Side-chain replacements in a nanobody against Protein ninG

An isoleucine stands out from a helix of the target, Protein ninG, where two loops of a designed nanobody meet it. Leucines continue this hydrophobic patch, and glutamates and lysines border it.

Target sequence: MRKVYQRKCLVCKEKFTPQNNTQIVCSPSCSLEYLKKQRSKEWKEQKKVIKQSLETKSDVLRAVQIVFNTYIRLRDKDKNCVSCDKKLIGKYDAGHFFSVGAYPNLRFNENNVFGQCVHCNRDKHGNQKEYDLRLQKILSNKEYSELLESRNKPLKLTLDEVKELIYIYKEKIKELKTKN

Starting nanobody: AVQLQASGGGFVQPGGSLRLSCAASGFTFDKYTMGWFRQAPGKEREFVSAINALLGITYYADSVKGRFTISRDNSKNTVYLQMNSLRAEDTATYYCAANDQVLQASASVESYFYWGQGTQVTVSS

The two are predicted to dock like this:
């Protein structure tokens, strides 16, 4: 008595007699449907991996920005607002001279970011004219020129380098707190 | 206490080579940007070269580009300046310096917090 080996088609779920041990679908039409399903599944997995990678770097960049801004505020706590020159009392921002949106390569440049009162940073949209005038007094001529030149120098950081910035600025915060 | 000990200076003929070393202590060396500056008698201290802390990117003054090479060895807390094709105008006291800027390597003297005593380089005419 011959054993009739039957297999369940992975697409239509109907039992069939395979022509060889590698046949997993019952017909050419089911074969085509299976291939479409596999390509769709592979694309969904690739999209998920890419999305996770981008979200991870973006999340770490946001975390770095919080730590960096905390460092700037501590560095400048006994100084005046960079733009209006009024004493920094209570809550104030780490104000960027060249904005993060327009110049993302300068977002962690310590010569681009200073303590700034909430009114100048938020209500006056950075108070850019006064910021520029005072920044030229705070920085040496060479430091100011280097900042301007840095606008045109791309800075590409890997995920590991971005993670290292969190550690570095947390250590710089600790050093400021222990010195004062 | 922070110490930067520069060495390797000396007398050399035009076209010759020297290698300067700067050994550092008293701070976390691999987190600092290291720089070389020089000062000839009667002149202001000028930028020569720097090497960035995080990325290891090198910077050179135009007058030394292509002739000098900066490098660092974090395991030895030491920065180096390889000086080739030396000229009479390279005669100066060479100082190593450090600052804590992370993503920049400034050419400005005012940006550097720690300074070595210097080592004399003399290129005979």
């Amino acid at each position: 008595m011959r054993k009739v080996y039957q297999r369940k088609c992975l697409v239509c779920k109907e039992k069939f007699t395979p022509q060889n041990n590698t046949q997993i679908v019952c017909s050419p039409s089911c074969s085509l449907e299976y291939l479409k399903k596999q390509r769709s599944k592979e694309w969904k997995e690739q999209k998920k991996v890419i999305k996770q990678s981008l979200e991870t770097k973006s999340d770490v960049l946001r975390a770095v920005q919080i730590v960096f801004n905390t460092y700037i505020r501590l560095r400048d706590k006994d100084k005046n607002c960079v733009s209006c020159d009024k004493k920094l009392i209570g809550k104030y921002d780490a104000g960027h001279f060249f904005s993060v949106g327009a110049y993302p390569n300068l977002r962690f440049n310590e010569n681009n970011v200073f303590g700034q009162c909430v009114h100048c940073n938020r209500d006056k949209h950075g108070n850019q004219k006064e910021y520029d005038l005072r920044l030229q007094k705070i920085l040496s001529n060479k430091e100011y020129s280097e900042l301007l030149e840095s606008r045109n120098k791309p800075l590409k950081l890997t995920l590991d380098e971005v993670k290292e910035l969190i550690y570095i600025y947390k250590e710089k915060i600790k050093e400021l707190k222990t010195k004062n | 206490a922070v110490q930067l000990q520069a060495s390797g200076g000396g007398f050399v003929q035009p076209g010759g080579s020297l290698r300067l070393s700067c050994a550092a202590s008293g701070f976390t060396f691999d987190k600092y940007t290291m720089g070389w500056f020089r000062q000839a008698p009667g002149k202001e201290r000028e930028f020569v070269s720097a090497i960035n802390a995080l990325l290891g990117i090198t910077y050179y003054a135009d007058s030394v580009k292509g002739r000098f090479t900066i490098s660092r060895d974090n395991s030895k807390n030491t920065v180096y300046l390889q000086m080739n094709s030396l000229r009479a105008e390279d005669t100066a006291t060479y100082y190593c310096a450090a600052n804590d800027q992370v993503l920049q390597a400034s050419a400005s003297v005012e940006s550097y917090f720690y300074w070595g005593q210097g080592t004399q380089v003399t290129v005979s005419s």

Every structure and every verdict on binding here is computed, not measured. Residues are numbered sequentially along each chain, not by an antibody scheme.

At the start, the binder's Leu54 and Leu55 in CDR2, with Val102 and Leu103 in CDR3, cover the patch around target Leu165 and Ile168. A serine-rich stretch of CDR3 meets target Ser140, Lys142, Glu143 and Glu146. Each step makes replacements in the template, meaning the best binder so far.

1. Gly56Asn brings no predicted change in binding relative to the template. Neither glycine nor asparagine keeps a lasting contact with the target from this CDR2 position, so the added amide appears simply to be tolerated. The starting design remains the template.

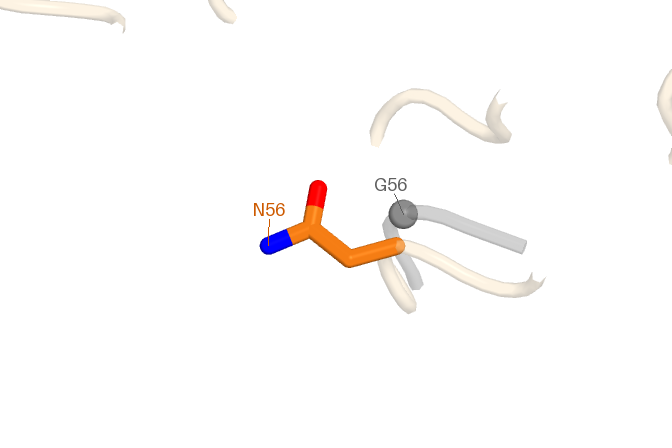
Gly56Asn, with no target residue near enough to draw; close-ups show old side chains in gray, new ones in orange and target residues in blue. The close-ups each come from a single predicted structure, whose polar contacts are dashed; the discussion ignores those that don't recur across predictions.

2. Predicted binding by the Leu55Gly/Leu103Phe/Gln104Leu variant trails the template's by far. In the template, both leucines touch target Leu157, and Gln104 in CDR3 hydrogen-bonds to target Asn109. The variant cannot be placed reliably. Lost hydrophobic surface, an oversized ring or the missing amide could each be responsible.

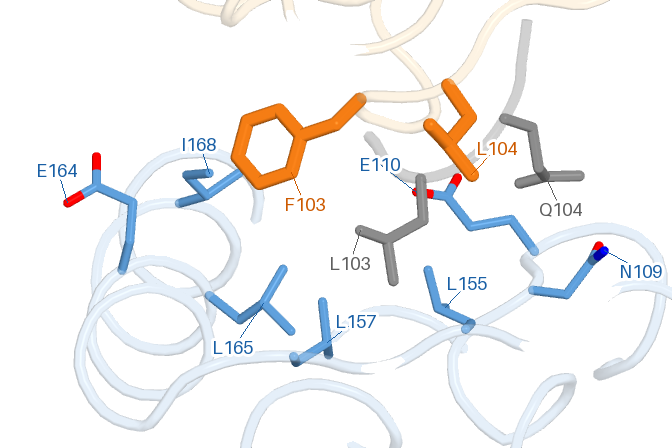
Leu103Phe/Gln104Leu laid onto the template's pose, near target Asn109, Leu155, Leu157 and Leu165.

3. The Asp100Ser/Glu110Arg variant greatly underperforms the template in modelled binding. Binder Asp100 forms a salt bridge with target Lys172, despite lying near the target's own Glu110, while binder Glu110 rests against target Ser140. No dependable pose emerges, but these CDR3 replacements remove the bridging acid and may bring a positive charge near target Lys142.

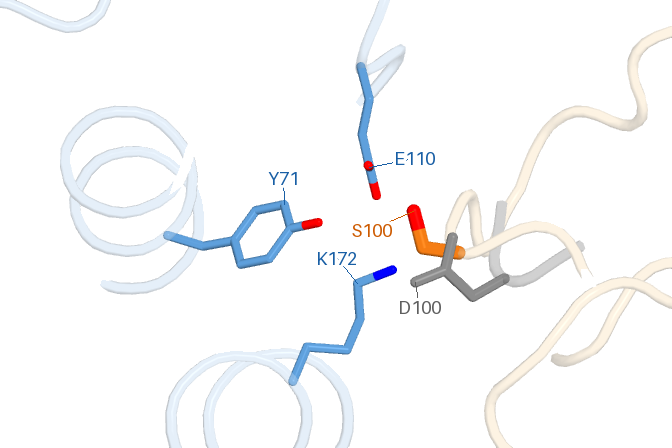
Asp100Ser with target Tyr71, Glu110 and Lys172.

4. The Val102Phe/Glu110Asn variant is one to drop, as it is predicted to bind far worse. Binder Val102 nestles against target Ile168 and Tyr169, where an aromatic ring may not fit. The new contacts are uncertain, and replacing the glutamate beside target Ser140 could matter too.

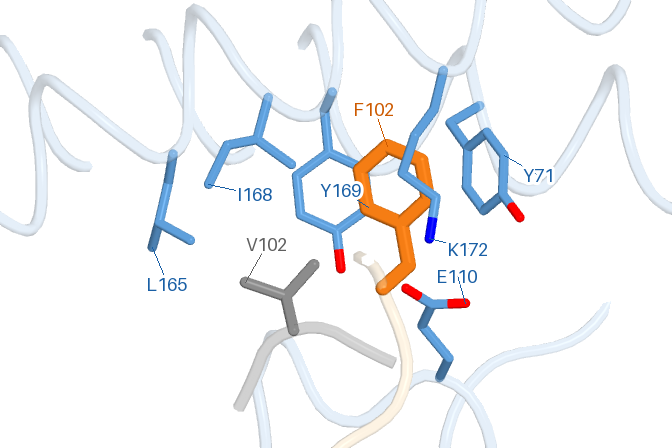
Val102Phe laid onto the template's pose, near target Ile168, Tyr169 and Lys172.

5. According to the prediction, Leu103Trp/Glu110Ser makes the binder much worse at holding the target. Binder Leu103 sits among target Phe108, Leu155, Leu157 and Leu165. Tryptophan is hydrophobic but plausibly too bulky there, although the second replacement and the lack of a trustworthy pose leave the cause open.

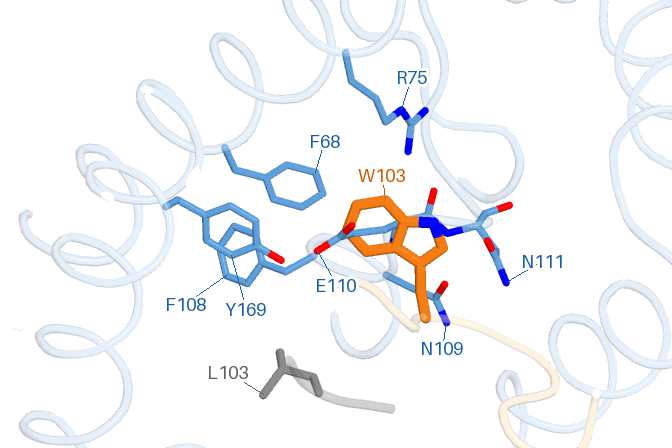
Leu103Trp laid onto the template's pose, near target Phe68, Phe108 and Tyr169.

6. Introducing Gln104Arg/Ser108Asp is expected to lower binding sharply. The original residues hydrogen-bond to target Asn109 and Ser140, respectively, and the variant finds no convincing placement. Arginine may be too long for its spot, while aspartate brings negative charge toward target Glu143 and Glu146.

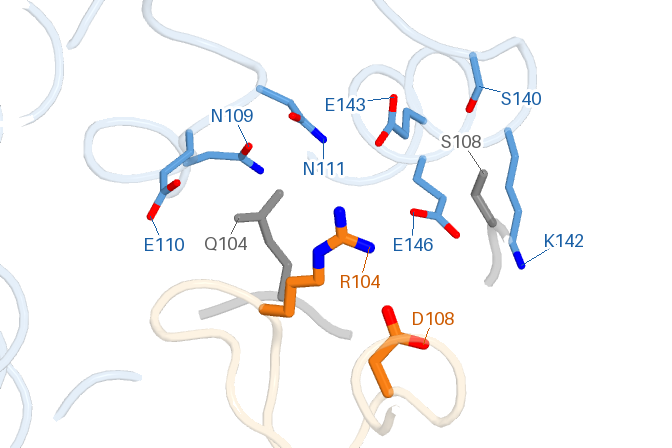
Gln104Arg/Ser108Asp with target Asn109, Ser140, Lys142, Glu143 and Glu146.

7. Gln104Arg/Ser106Gly/Ser108Gly is a large predicted regression from the template. The glycines remove hydroxyls that bond to target Glu146 and Ser140, and they probably loosen CDR3. The variant's position is unresolved, and since Gln104Arg recurs, the glycines cannot be blamed separately.

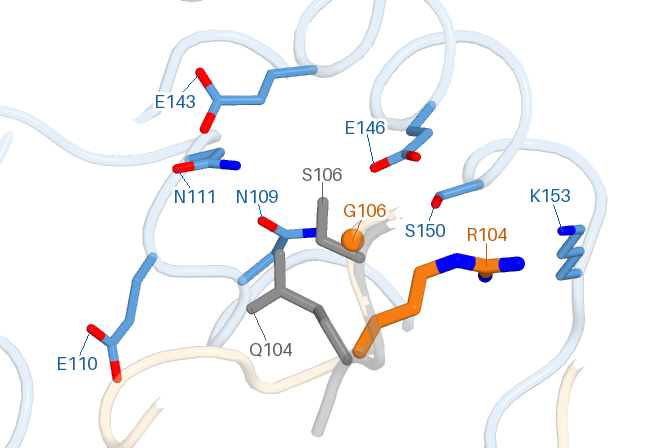
Gln104Arg/Ser106Gly laid onto the template's pose, near target Asn109 and Glu146.

8. Computed binding by the Ala107His/Glu110His variant falls far behind the template's. The backbone of binder Ala107 hydrogen-bonds to target Lys142 and Glu146, and binder Glu110 touches target Ser140. Two imidazole rings might obstruct this close approach, though there is no reliable pose to confirm it.

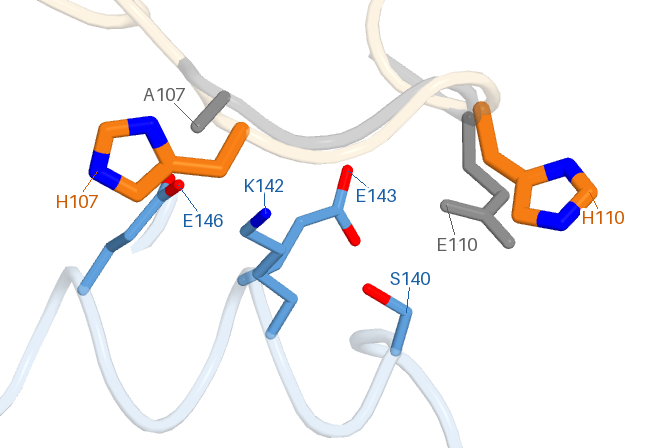
Ala107His/Glu110His laid onto the template's pose, near target Ser140, Lys142 and Glu146.

9. The Asp100Ser/Gln101Ser/Ala107Gly variant underperforms the template in predicted binding. It gives up the acid paired with target Lys172, shortens a glutamine that only grazes target Asn111, and adds flexibility beside target Glu146. Its own contacts cannot be established, so any of these may contribute.

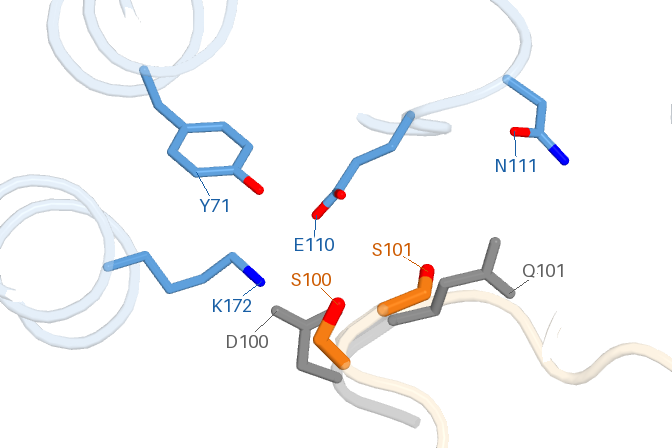
Asp100Ser/Gln101Ser with target Glu110, Asn111 and Lys172.

10. The Gln104Phe/Ser111Tyr variant is a discard, with far weaker modelled binding. Large aromatics replace CDR3 side chains that hydrogen-bond to target Asn109 and Glu143. These polar spots probably suit slimmer partners, but the variant has no settled pose to show it.

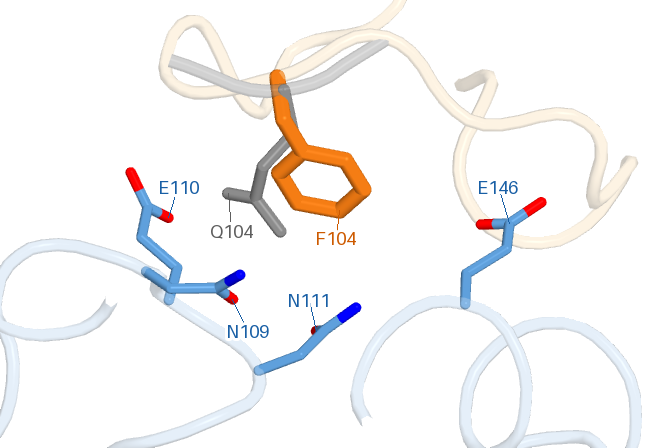
Gln104Phe laid onto the template's pose, near target Asn109, Glu110 and Asn111.

11. According to the prediction, Ser108Ala/Val109Glu makes the binder better at holding the target. Ala108 still leans on target Lys142 but lacks serine's hydrogen bond to target Ser140, and binder Ala107 loses its backbone bond to that lysine. Position 109 has no persistent contact before or after. The contacts do not explain the gain. Both replacements enter the template.

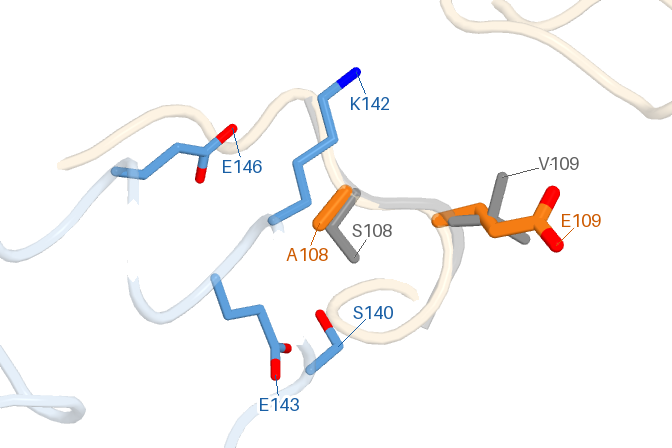
Ser108Ala/Val109Glu with target Ser140, Lys142, Glu143 and Glu146.

12. Introducing Asp30Arg/Lys31Thr/Gly56Asn is expected to raise binding. In CDR1, Arg30 forms a salt bridge with target Glu164, whereas aspartate has no steady partner. Thr31 settles against target Ile168, which lysine only brushes. Elsewhere, binder Thr28 and Gln101 gain hydrogen bonds to target Glu175 and Asn111, respectively. Asn56 makes no lasting contact and is neutral alone in step 1, which points to the CDR1 pair as the likelier cause. All three are carried forward.

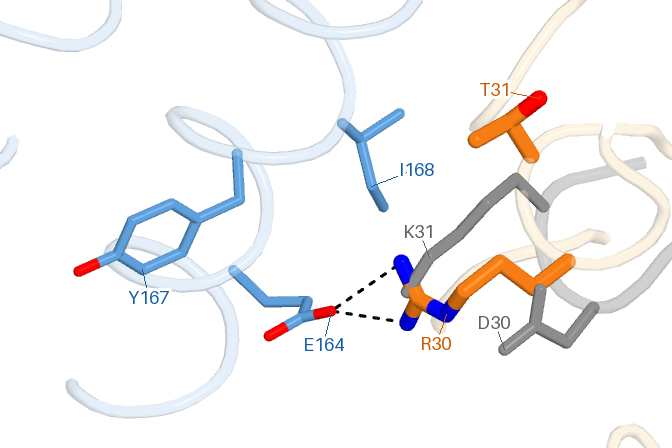
Asp30Arg/Lys31Thr with target Glu164, Tyr167 and Ile168.

13. Ala108Glu is a large computed regression from the template. Glutamate keeps alanine's contact with target Lys142 and adds a salt bridge to it, but also lies close to target Glu146. Binder Glu110 loses touch with target Ser140, and binder Thr28 loses its hydrogen bond. Repulsion or added bulk seems to outweigh the new bridge: a charge has to suit all its neighbors.

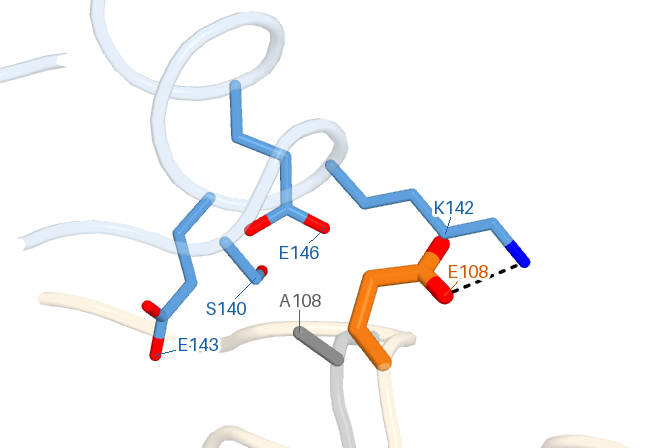
Ala108Glu with target Ser140, Lys142, Glu143 and Glu146.

14. Predicted binding by the Ala105Val variant surpasses that of the template. Neither side chain steadily touches the target from this CDR3 position. However, binder Arg30 gains a salt bridge with target Glu171, and binder Thr31 reaches target Lys172. The effect looks indirect, perhaps because branched valine restricts the loop's shape. Val105 joins the template.

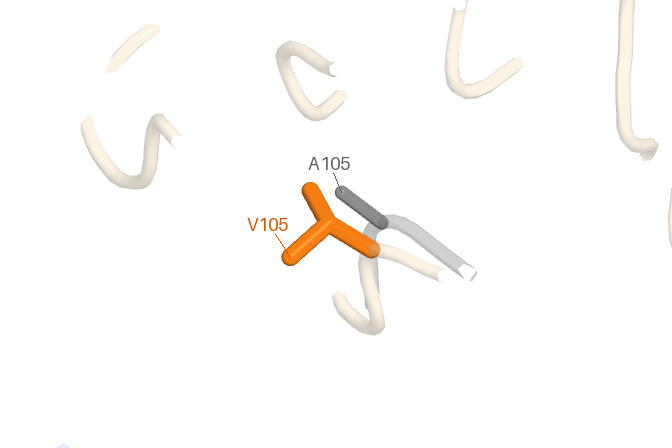
Ala105Val, with no target residue near enough to draw.

15. The Leu54Phe/Ala107Gly/Ala108Thr variant greatly underperforms the template in modelled binding. Phe54 meets the same target residues as leucine, Gly107 keeps the backbone bond to target Glu146, and Thr108 adds hydrogen bonds to that glutamate. Yet binder Thr28 loses its bond to target Glu175, binder Thr31 leaves target Lys172, and a bond that the template's Asn56 now makes to target Glu161 disappears. The larger side chains may shift the binder, but no replacement is tested alone.

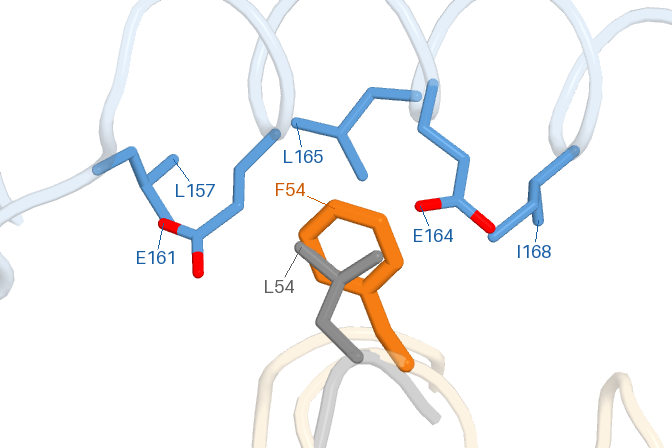
Leu54Phe with target Glu161, Glu164, Leu165 and Ile168.

16. The Phe113Ala variant is one to drop, since it is predicted to bind worse. Neither residue holds a target contact, so the ring may support CDR3 from within. Without it, binder Glu110 approaches the like-charged target Glu143, and binder Thr31 and Asn56 lose contact with target Lys172 and Glu161, respectively.

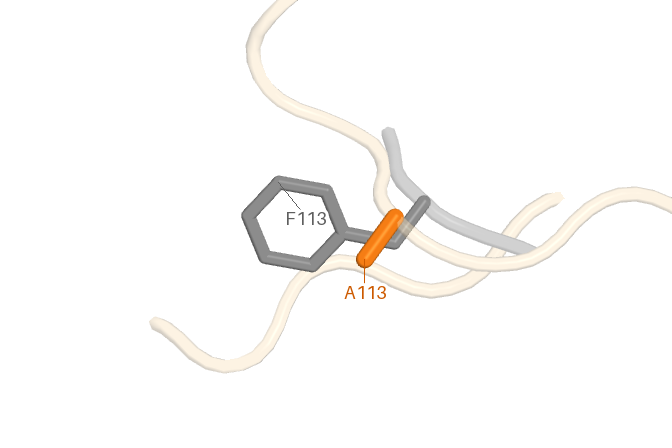
Phe113Ala, with no target residue near enough to draw.

17. According to the prediction, Gln101Asp makes the binder much worse at holding the target. Glutamine lies against target Glu110 and hydrogen-bonds to target Asn111. The shorter aspartate does neither and puts a negative charge beside that glutamate, which probably explains the loss. A regained salt bridge from binder Asp100 to target Lys172 does not compensate.

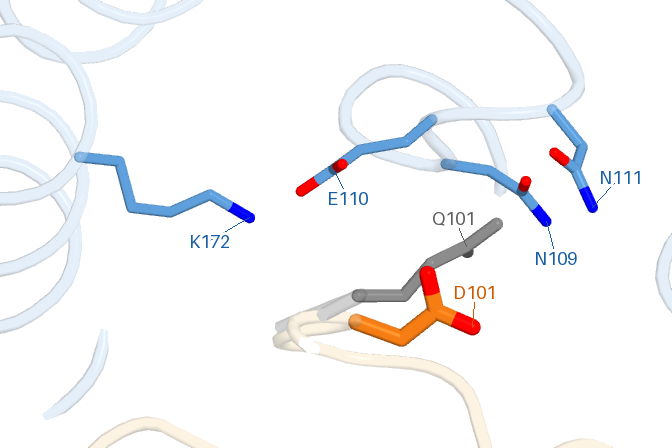
Gln101Asp with target Asn109, Glu110, Asn111 and Lys172.

The best design overall is the template from step 14, carrying Asp30Arg/Lys31Thr/Gly56Asn/Ala105Val/Ser108Ala/Val109Glu. Its interface is modelled with confidence, and its predicted binding is far better than that of the start.

Final nanobody: AVQLQASGGGFVQPGGSLRLSCAASGFTFRTYTMGWFRQAPGKEREFVSAINALLNITYYADSVKGRFTISRDNSKNTVYLQMNSLRAEDTATYYCAANDQVLQVSAAEESYFYWGQGTQVTVSS

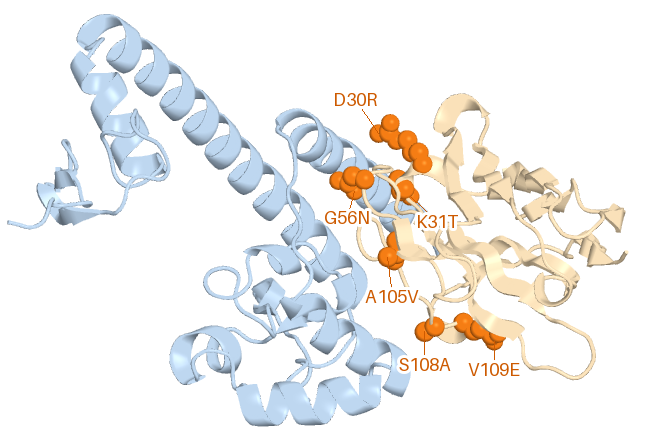
The whole final complex, with the target pale blue, the binder pale orange and side chains that differ from the start as orange spheres.

The predictions favor a binder that covers the target helix around Leu165 and Ile168 with moderately sized aliphatic side chains: Leu54, Val102 and Leu103. Along that helix's acidic edge they favor a positive residue, binder Arg30, between target Glu164 and Glu171. Compact Thr31 sits beside it, and binder Thr28 and Asn56 supply neutral hydrogen bonds.

In CDR3, they favor a neutral amide at 101 beside target Glu110, and small residues at 106 to 108 facing target Lys142 and Glu146. Binder Asp100, Gln104, Glu110 and Ser111 seem worth keeping, although they are only ever replaced in combination. Binder Val105 and Phe113 are preferred to alanine even without steady target contact. The predictions argue against acids at binder positions 101 and 108 and, less certainly, against new aromatic rings or glycines where the loops meet the target.